# Side-chain changes in a minibinder against a Burkholderiaceae surface-adhesin protein E-like domain

The target was a surface-adhesin protein E-like domain-containing protein from Burkholderiaceae.

Target sequence: MNRILAIGAFLLLSSASAIASDWVQVFTNPAEAISVDTDSIARSGDNINAWTRTVLTVETDVQLGRPAKEVRTQYIADCQGRTLLVNALMFYDAQGNVLASLPPEQDAPAVVVPGTAGEFILRAVCNKG

Starting minibinder sequence: GEEEKKKMLKKIKDLYKSTIKDGDEKKADEFMKLFDSGSPNTLLIGKKLFKYLAKEKYPDDKDLQKEIKDLLDEYEELFNKLVAEAQ

Predicted starting complex, target first:
């Protein structure tokens, strides 16, 4: 009796997923659907980092051996300046295999144009509270 | 506006075909969808990807890498201007 109750309580306490992701869709058009992993949102100095997932409507030959279906992008968001910077990019095929992981580059942050995908990403990342 | 955008997309496609050496018109058209989707998100993906592929195939050709970067930056600026005007 007591061992069964302790096991049950232990299982509840240890049921945390090894992959703690919460993908919330923030934008879609005929070419793409974009989600933000709200569990990945984290402050980094004056900026906020977050992972996004872009699911392409049509698999795209990106010269990585197999067509890409999904791209995961780590953004660095400047919420006051309203800019996004791509810090990491990962390409996946339709079966969920990683095709490539692109290294970080020193790029200039991009100013977010209102009403575009970038604004919806910014809203989701910066309003997490 | 739109005529300038079409000219720049053609320049990007031509440079992609000569750089990646695949030459396959269908594959180039698929790649170009990243730049003409109506979304700055896929544009940024395409820009990062093209620069990455060029650096992987021609790591010592800094002039080519700069040509690609400059063209993609110029297109991104035009794209954002046109999207903002359509709002």
């Amino acid at each position: 009796m007591n061992r069964i109750l302790a096991i049950g309580a232990f299982l509840l306490l240890s049921s945390a997923s090894a992959i703690a992701s919460d993908w919330v869709q923030v934008f879609t058009n005929p070419a793409e659907a974009i989600s933000v992993d709200t569990d990945s949102i984290a402050r980094s100095g004056d900026n906020i980092n977050a992972w996004t997932r872009t699911v392409l409507t049509v698999e795209t030959d990106v010269q990585l051996g197999r067509p890409a279906k999904e791209v995961r992008t780590q953004y660095i968001a400047d919420c006051q300046g309203r800019t996004l910077l791509v810090n990491a990019l990962m390409f996946y095929d339709a079966q969920g295999n990683v095709l490539a992981s692109l290294p970080p580059e020193q790029d200039a942050p991009a100013v977010v144009v209102p009403g575009t995908a970038g604004e919806f990403i910014l809203r989701a990342v910066c309003n997490k509270g | 506006g739109e005529e300038e955008k079409k000219k720049m997309l053609k320049k990007i496609k031509d440079l992609y075909k000569s750089t990646i050496k695949d030459g396959d018109e269908k594959k180039a058209d698929e790649f170009m969808k990243l730049f003409d989707s109506g979304s700055p998100n896929t544009l940024l993906i395409g820009k990062k990807l093209f620069k990455y592929l060029a650096k992987e195939k021609y790591p010592d050709d800094k002039d080519l890498q700069k040509e690609i970067k400059d063209l993609l930056d110029e297109y991104e600026e035009l794209f954002n201007k046109l999207v903002a005007e359509a709002q």

Every structure described here, and every gain, loss or lack of change in binding, was computed rather than measured.

1. The first candidate carried V83Y in the binder's fourth helix, where valine only grazed the target's V113 and T116. The variant was expected to bind on a par with the starting design, which remained the best design so far. Tyrosine packed against both residues and hydrogen-bonded to the backbone of target G115, but binder N80 lost its contact with V113, so gains and losses may have cancelled.

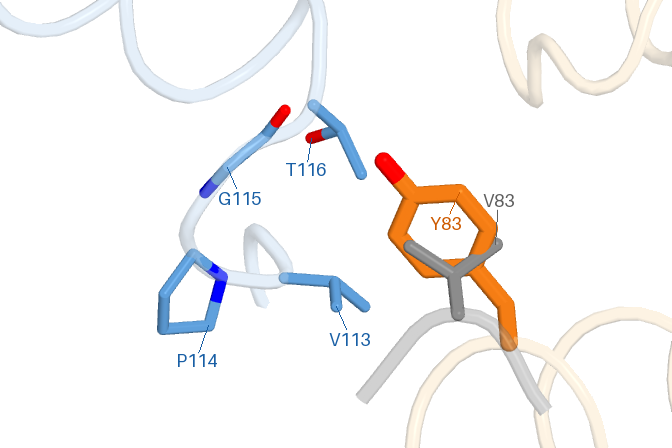
V83Y beside target V113, P114, G115 and T116, with the old side chain in gray, the new one in orange and target residues in blue. Each close-up shows one of several predicted models, with close polar atoms joined by dashes; some don't hold up in repeat predictions, and the text doesn't count them.

2. L53Y replaced a third-helix leucine that rested against target Q63. The change weakened predicted affinity and was dropped. Tyrosine still lay against Q63, while binder E30 lost its hydrogen bond to the backbone of target D61. That bond had also disappeared in the first candidate without a net penalty, so the contacts offered no clear explanation.

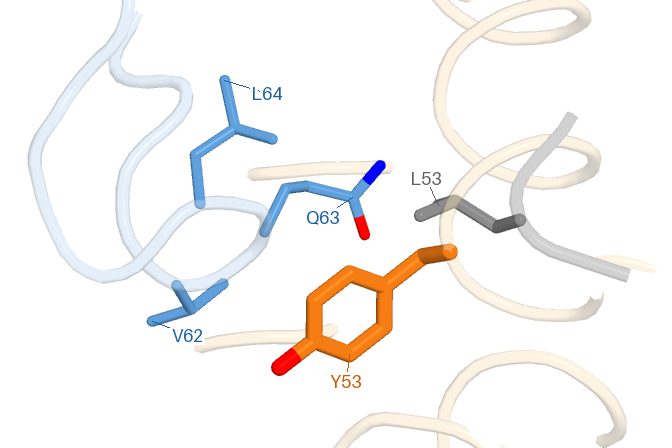
L53Y with target V62, Q63 and L64.

3. Y52I altered the neighbouring tyrosine, which packed against target L102 and P103. Following this change, computed binding was greatly reduced, and tyrosine was retained. Isoleucine reached only L102, and the salt bridges from binder K51 and K55 to target D107 and E105 disappeared. A short, branched side chain probably could not seat this part of the helix as an aromatic ring did.

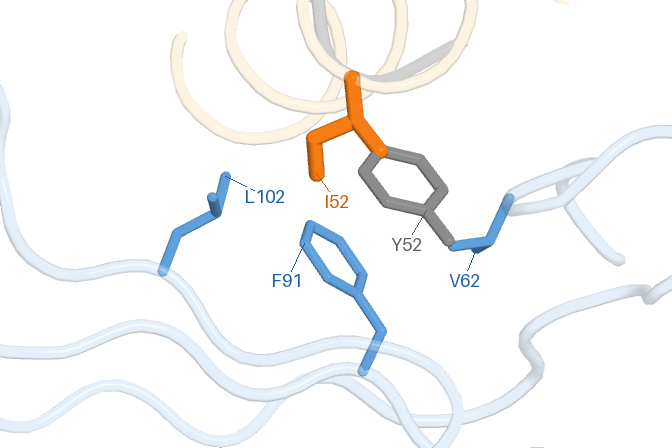
Y52I near target V62, F91 and L102, with the old binder laid onto the new pose.

4. E30Q+N41R changed two helices at once. In the second, E30 had hydrogen-bonded to the backbone of target D61 despite their like charges; in the third, N41 had hydrogen-bonded to target E32, T54 and Y75 and leaned on I34. Engineered into the best design so far, the pair loosened modelled binding considerably and was discarded. Q30 merely brushed target E59, while R41 bonded to T54, T73 and Y75 but only packed against E32 and I34. Arginine may have been too long for this site, although neither change was tested alone.

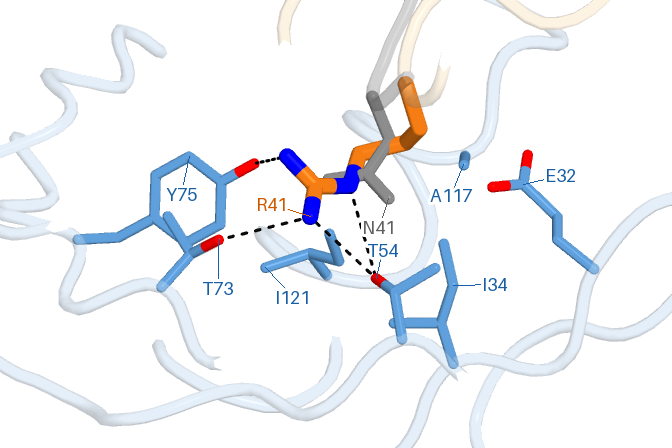
N41R among target E32, I34, T54, T73 and Y75.

5. Y52F+Q87D removed the hydroxyl from the binder ring lying on target L102 and P103, and made acidic the terminal residue that skimmed target P114 and G115. This form was predicted to grip the target about as tightly as the best design so far and was not adopted. F52 retained the L102 contact, and D87 stayed at the fringe of P114. Set beside the isoleucine result, this suggested that the ring mattered more than its hydroxyl.

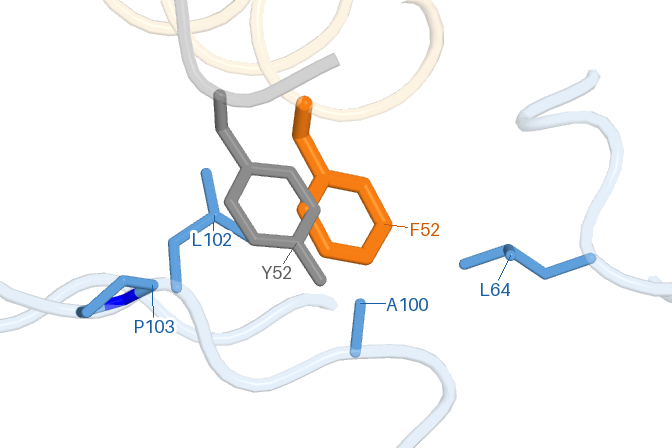
Y52F with target L64, A100, L102 and P103.

6. K21S shortened a binder loop lysine that had no lasting contact with the target. The variant was expected to bind more strongly, and it became the best design so far. Serine made no lasting contact either, and binder E30 lost its bond to the backbone of target D61. The contacts did not explain the gain; an effect on the loop's shape was one possibility.

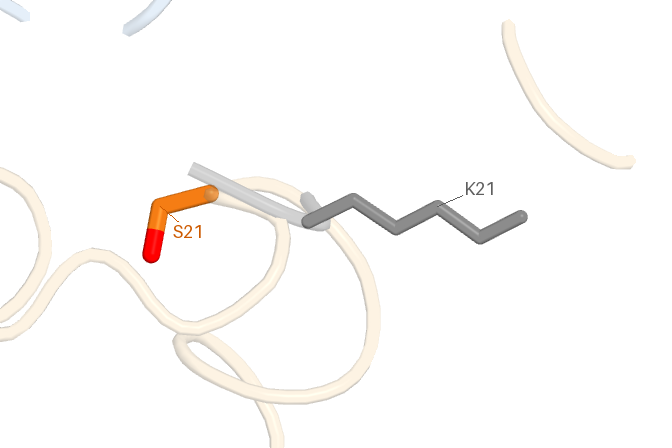
K21S, with the old binder laid onto the new pose and no target residue close enough to be drawn.

7. L34A+K48S trimmed two side chains. L34, in the binder's second helix, had rested on target L56, while K48, in the third, had lain across target V86 and L89 and formed salt bridges with E105 and D107. The pair sharply weakened predicted affinity and was rejected. A34 no longer reached the target, S48 made only glancing contacts, and binder N41 lost its bond to target E32. Lost hydrophobic packing and charge pairing were the likely causes, though each change's share was unresolved.

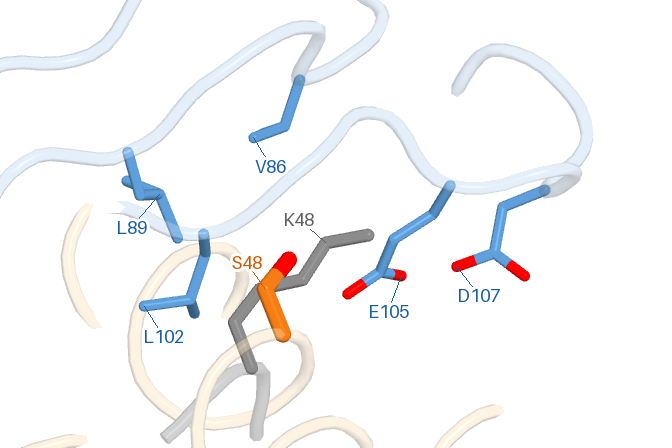
K48S with target V86, L89, L102, E105 and D107.

8. S39A removed a hydroxyl that hydrogen-bonded to target E32 from the loop before the binder's third helix. Following this change, modelled binding was reduced, so serine stayed. Alanine made no stable contact, and binder N41 lost both its bond to E32 and its packing on target I34. The serine therefore seemed to support a small polar network extending beyond its own bond.

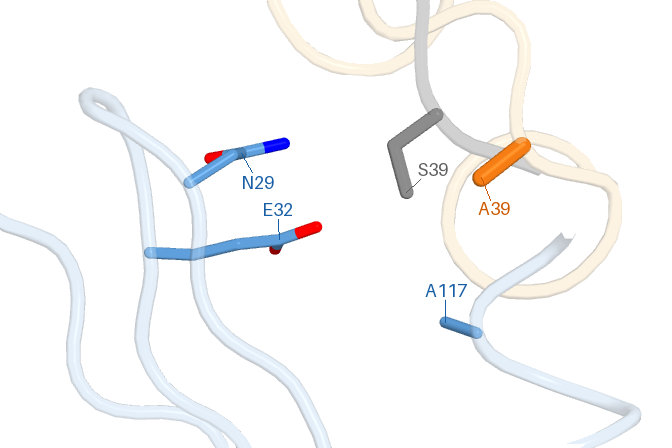
S39A beside target N29, E32 and A117.

9. V83M returned to the fourth-helix valine, which now packed against target V113. Introduced into the best design so far, it roughly preserved computed binding and was not kept. Methionine only brushed target T116. With valine, tyrosine and methionine faring alike, the position appeared tolerant.

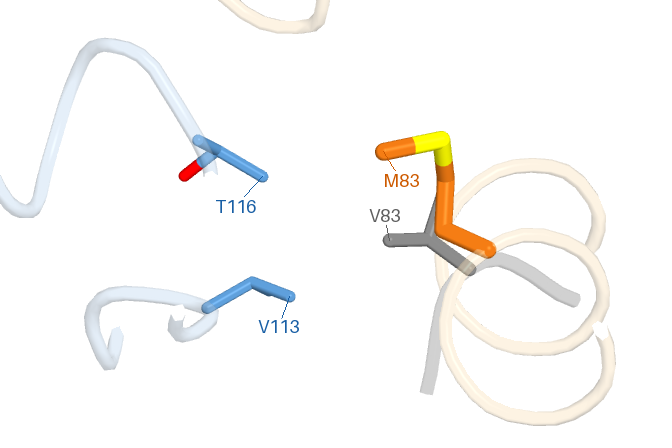
V83M with target V113 and T116.

10. K27E+N41L reversed the charge of a second-helix lysine lying lightly against target D61 and Q63, and replaced the asparagine bonded to target E32, T54 and Y75. This form was predicted to grip far less tightly and was set aside. E27 hydrogen-bonded to Q63, while L41 packed among target I34, Y75, A117 and I121 without the asparagine's bonds. Leucine may have left polar target groups without partners, but the new negative charge near D61 could also have contributed.

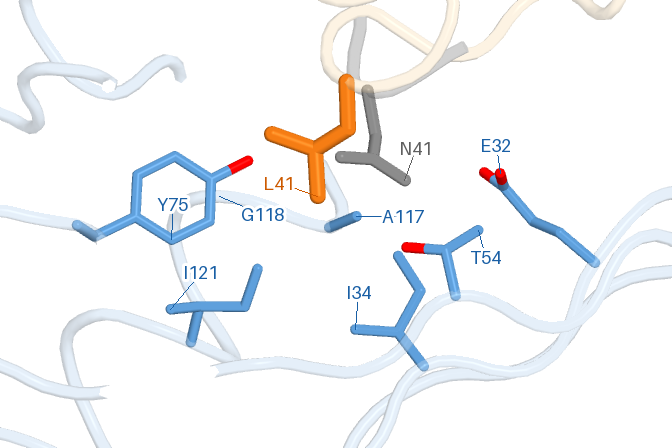
N41L among target E32, I34, T54, Y75, A117 and I121.

11. Y52W enlarged the third-helix aromatic residue, then in contact with target A100, L102 and P103. The variant was expected to show stronger binding than the best design so far, and the change was carried forward with K21S. Tryptophan packed only against L102, while elsewhere binder Y16 and K27 settled against target Q63. Its broader ring may have covered the hydrophobic surface better, consistent with the isoleucine and phenylalanine results, though its contacts alone did not show this.

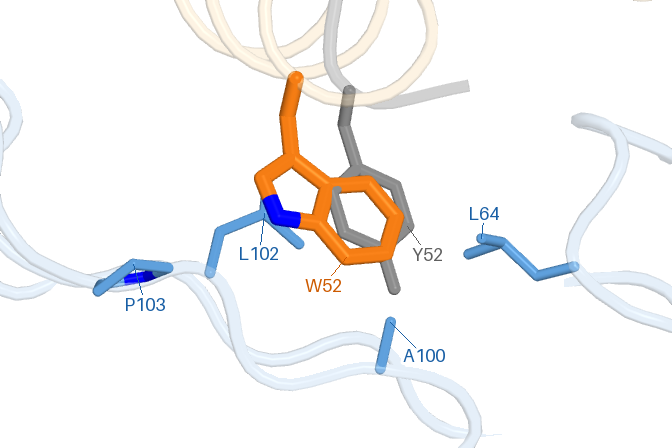
Y52W with target L64, A100, L102 and P103.

12. E76D shortened a fourth-helix glutamate that just reached target A110. The change greatly weakened predicted affinity and was dropped. Aspartate made no persistent contact, and binder P40 and L44 lost their packing on target A117 and A110, although salt bridges to target E105 formed elsewhere. Aspartate suits helices less well than glutamate and might have shifted the binder, but the size of the loss was not well explained.

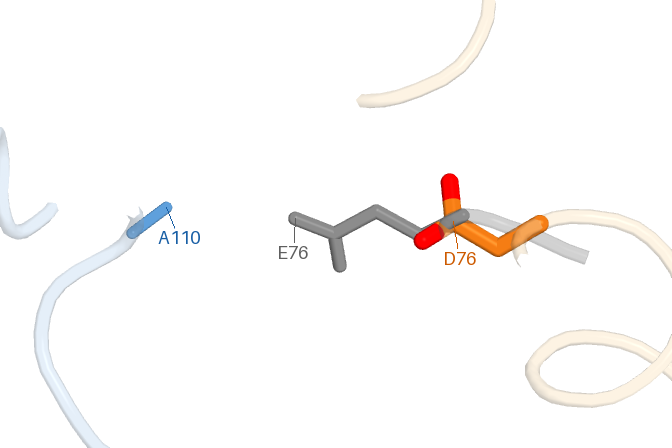
E76D beside target A110.

13. S21Y placed a large ring in the binder loop where serine now grazed target Q63. Following this change, computed binding was essentially unaltered, and serine was kept. Tyrosine hydrogen-bonded to target D61 and packed against D61 and L64, but binder Y16 and K27 lost their packing on Q63. The interface apparently exchanged one set of contacts for another.

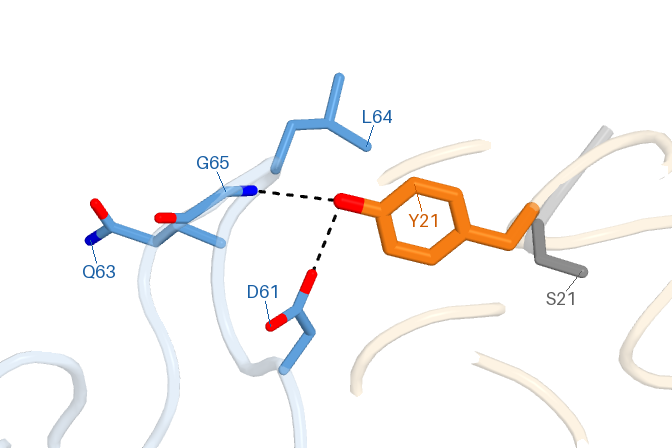
S21Y near target D61, Q63, L64 and G65, with the old binder laid onto the new pose.

14. Q87W replaced the binder's last residue, which lightly touched target P114 and G115. Built into the best design so far, it loosened modelled binding and was discarded. Tryptophan packed against both residues and no other contact was lost, so the contacts did not account for the decline. A bulky hydrophobic group may have been poorly suited to the chain end.

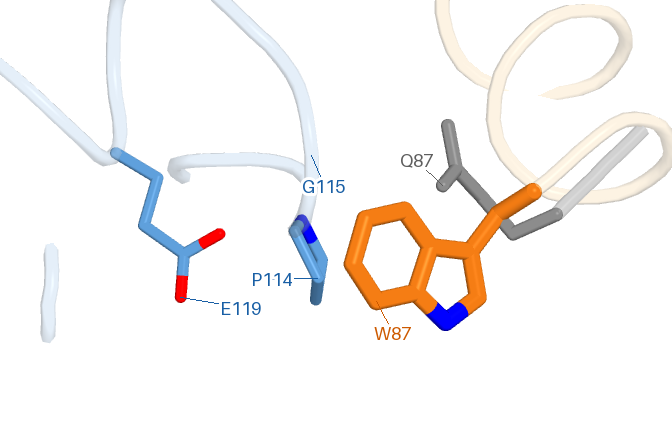
Q87W with target P114, G115 and E119.

15. Y16F+P40D changed a first-helix tyrosine resting on target Q63 and a proline at the start of the third helix that lay against target T116 and A117. This form was predicted to grip more tightly and became the best design so far. F16 kept the Q63 contact, while D40 hydrogen-bonded to T116 and to the backbone of target A117 and G118. Backbone NH groups at the start of a helix, as on the target here, are good partners for a carboxylate. That offered a plausible reason, although the two changes were not separated.

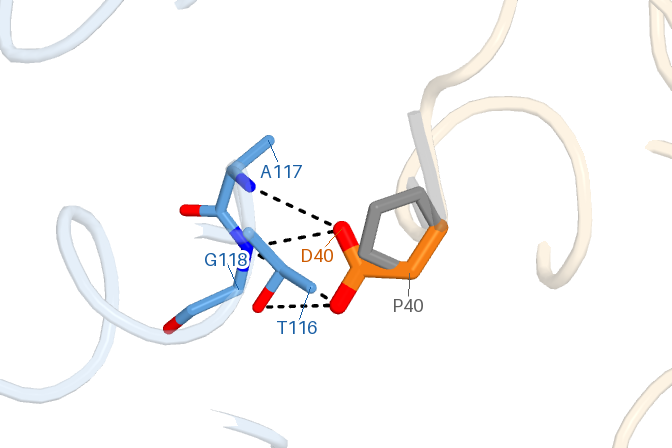
P40D with target T116, A117 and G118.

16. N80V replaced a fourth-helix asparagine that sat against target V113. The variant was expected to bind about as well as the best design so far and was not adopted. Valine packed against target V111 instead, seemingly an even trade.

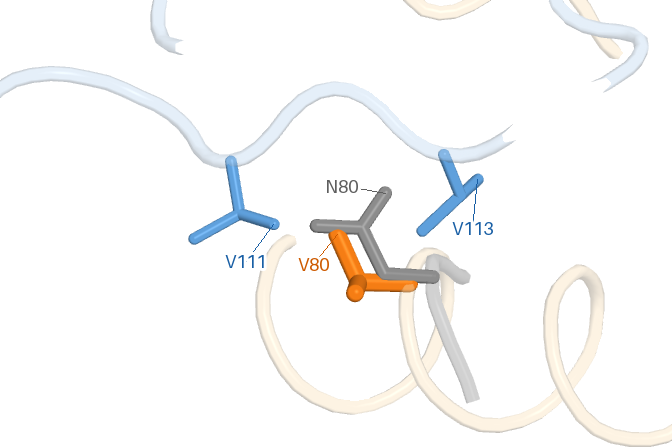
N80V beside target V111 and V113.

The best design overall carried Y16F+K21S+P40D+Y52W and was predicted, with a confidently modelled interface, to bind far better than the start.

Final sequence: GEEEKKKMLKKIKDLFKSTISDGDEKKADEFMKLFDSGSDNTLLIGKKLFKWLAKEKYPDDKDLQKEIKDLLDEYEELFNKLVAEAQ

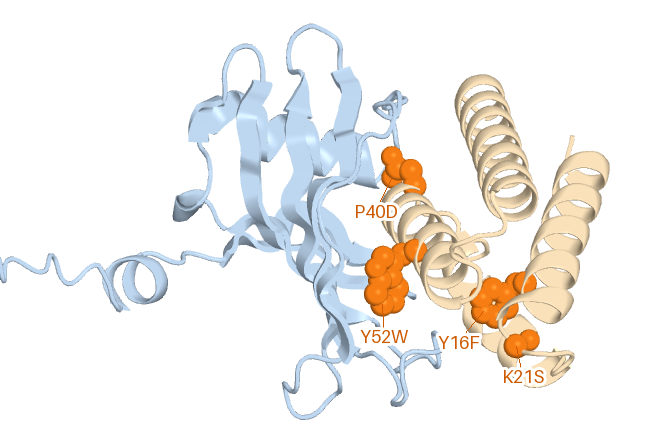
The whole final complex, with the target in pale blue, the binder in pale orange and the side chains that differ from the start as orange spheres.

The predictions favored an interface carried by the binder's third helix. Its beginning called for short polar side chains: S39 and N41 for the target site formed by E32, T54 and Y75, and D40 for the target backbone at A117 and G118. Further along, binder I45 and L49 covered hydrophobic surface around target F91, K48 lay across target V86 and L89, and K51 and K55 paired with target D107 and E105. Position 52 needed an aromatic ring against target L102, with tryptophan the best of those tried. The preferences at positions 40, 41 and 48 rested on paired changes and were less certain.

At the binder's margins, the predictions favored serine over lysine at 21, leucine over tyrosine at 53 and, strongly, glutamate over aspartate at 76, while 80 and 83 tolerated the changes tried. They argued against disturbing the polar network around target E32, trimming binder L34 and K48 together, or adding bulky rings at the edge, where extra contacts brought no predicted gain.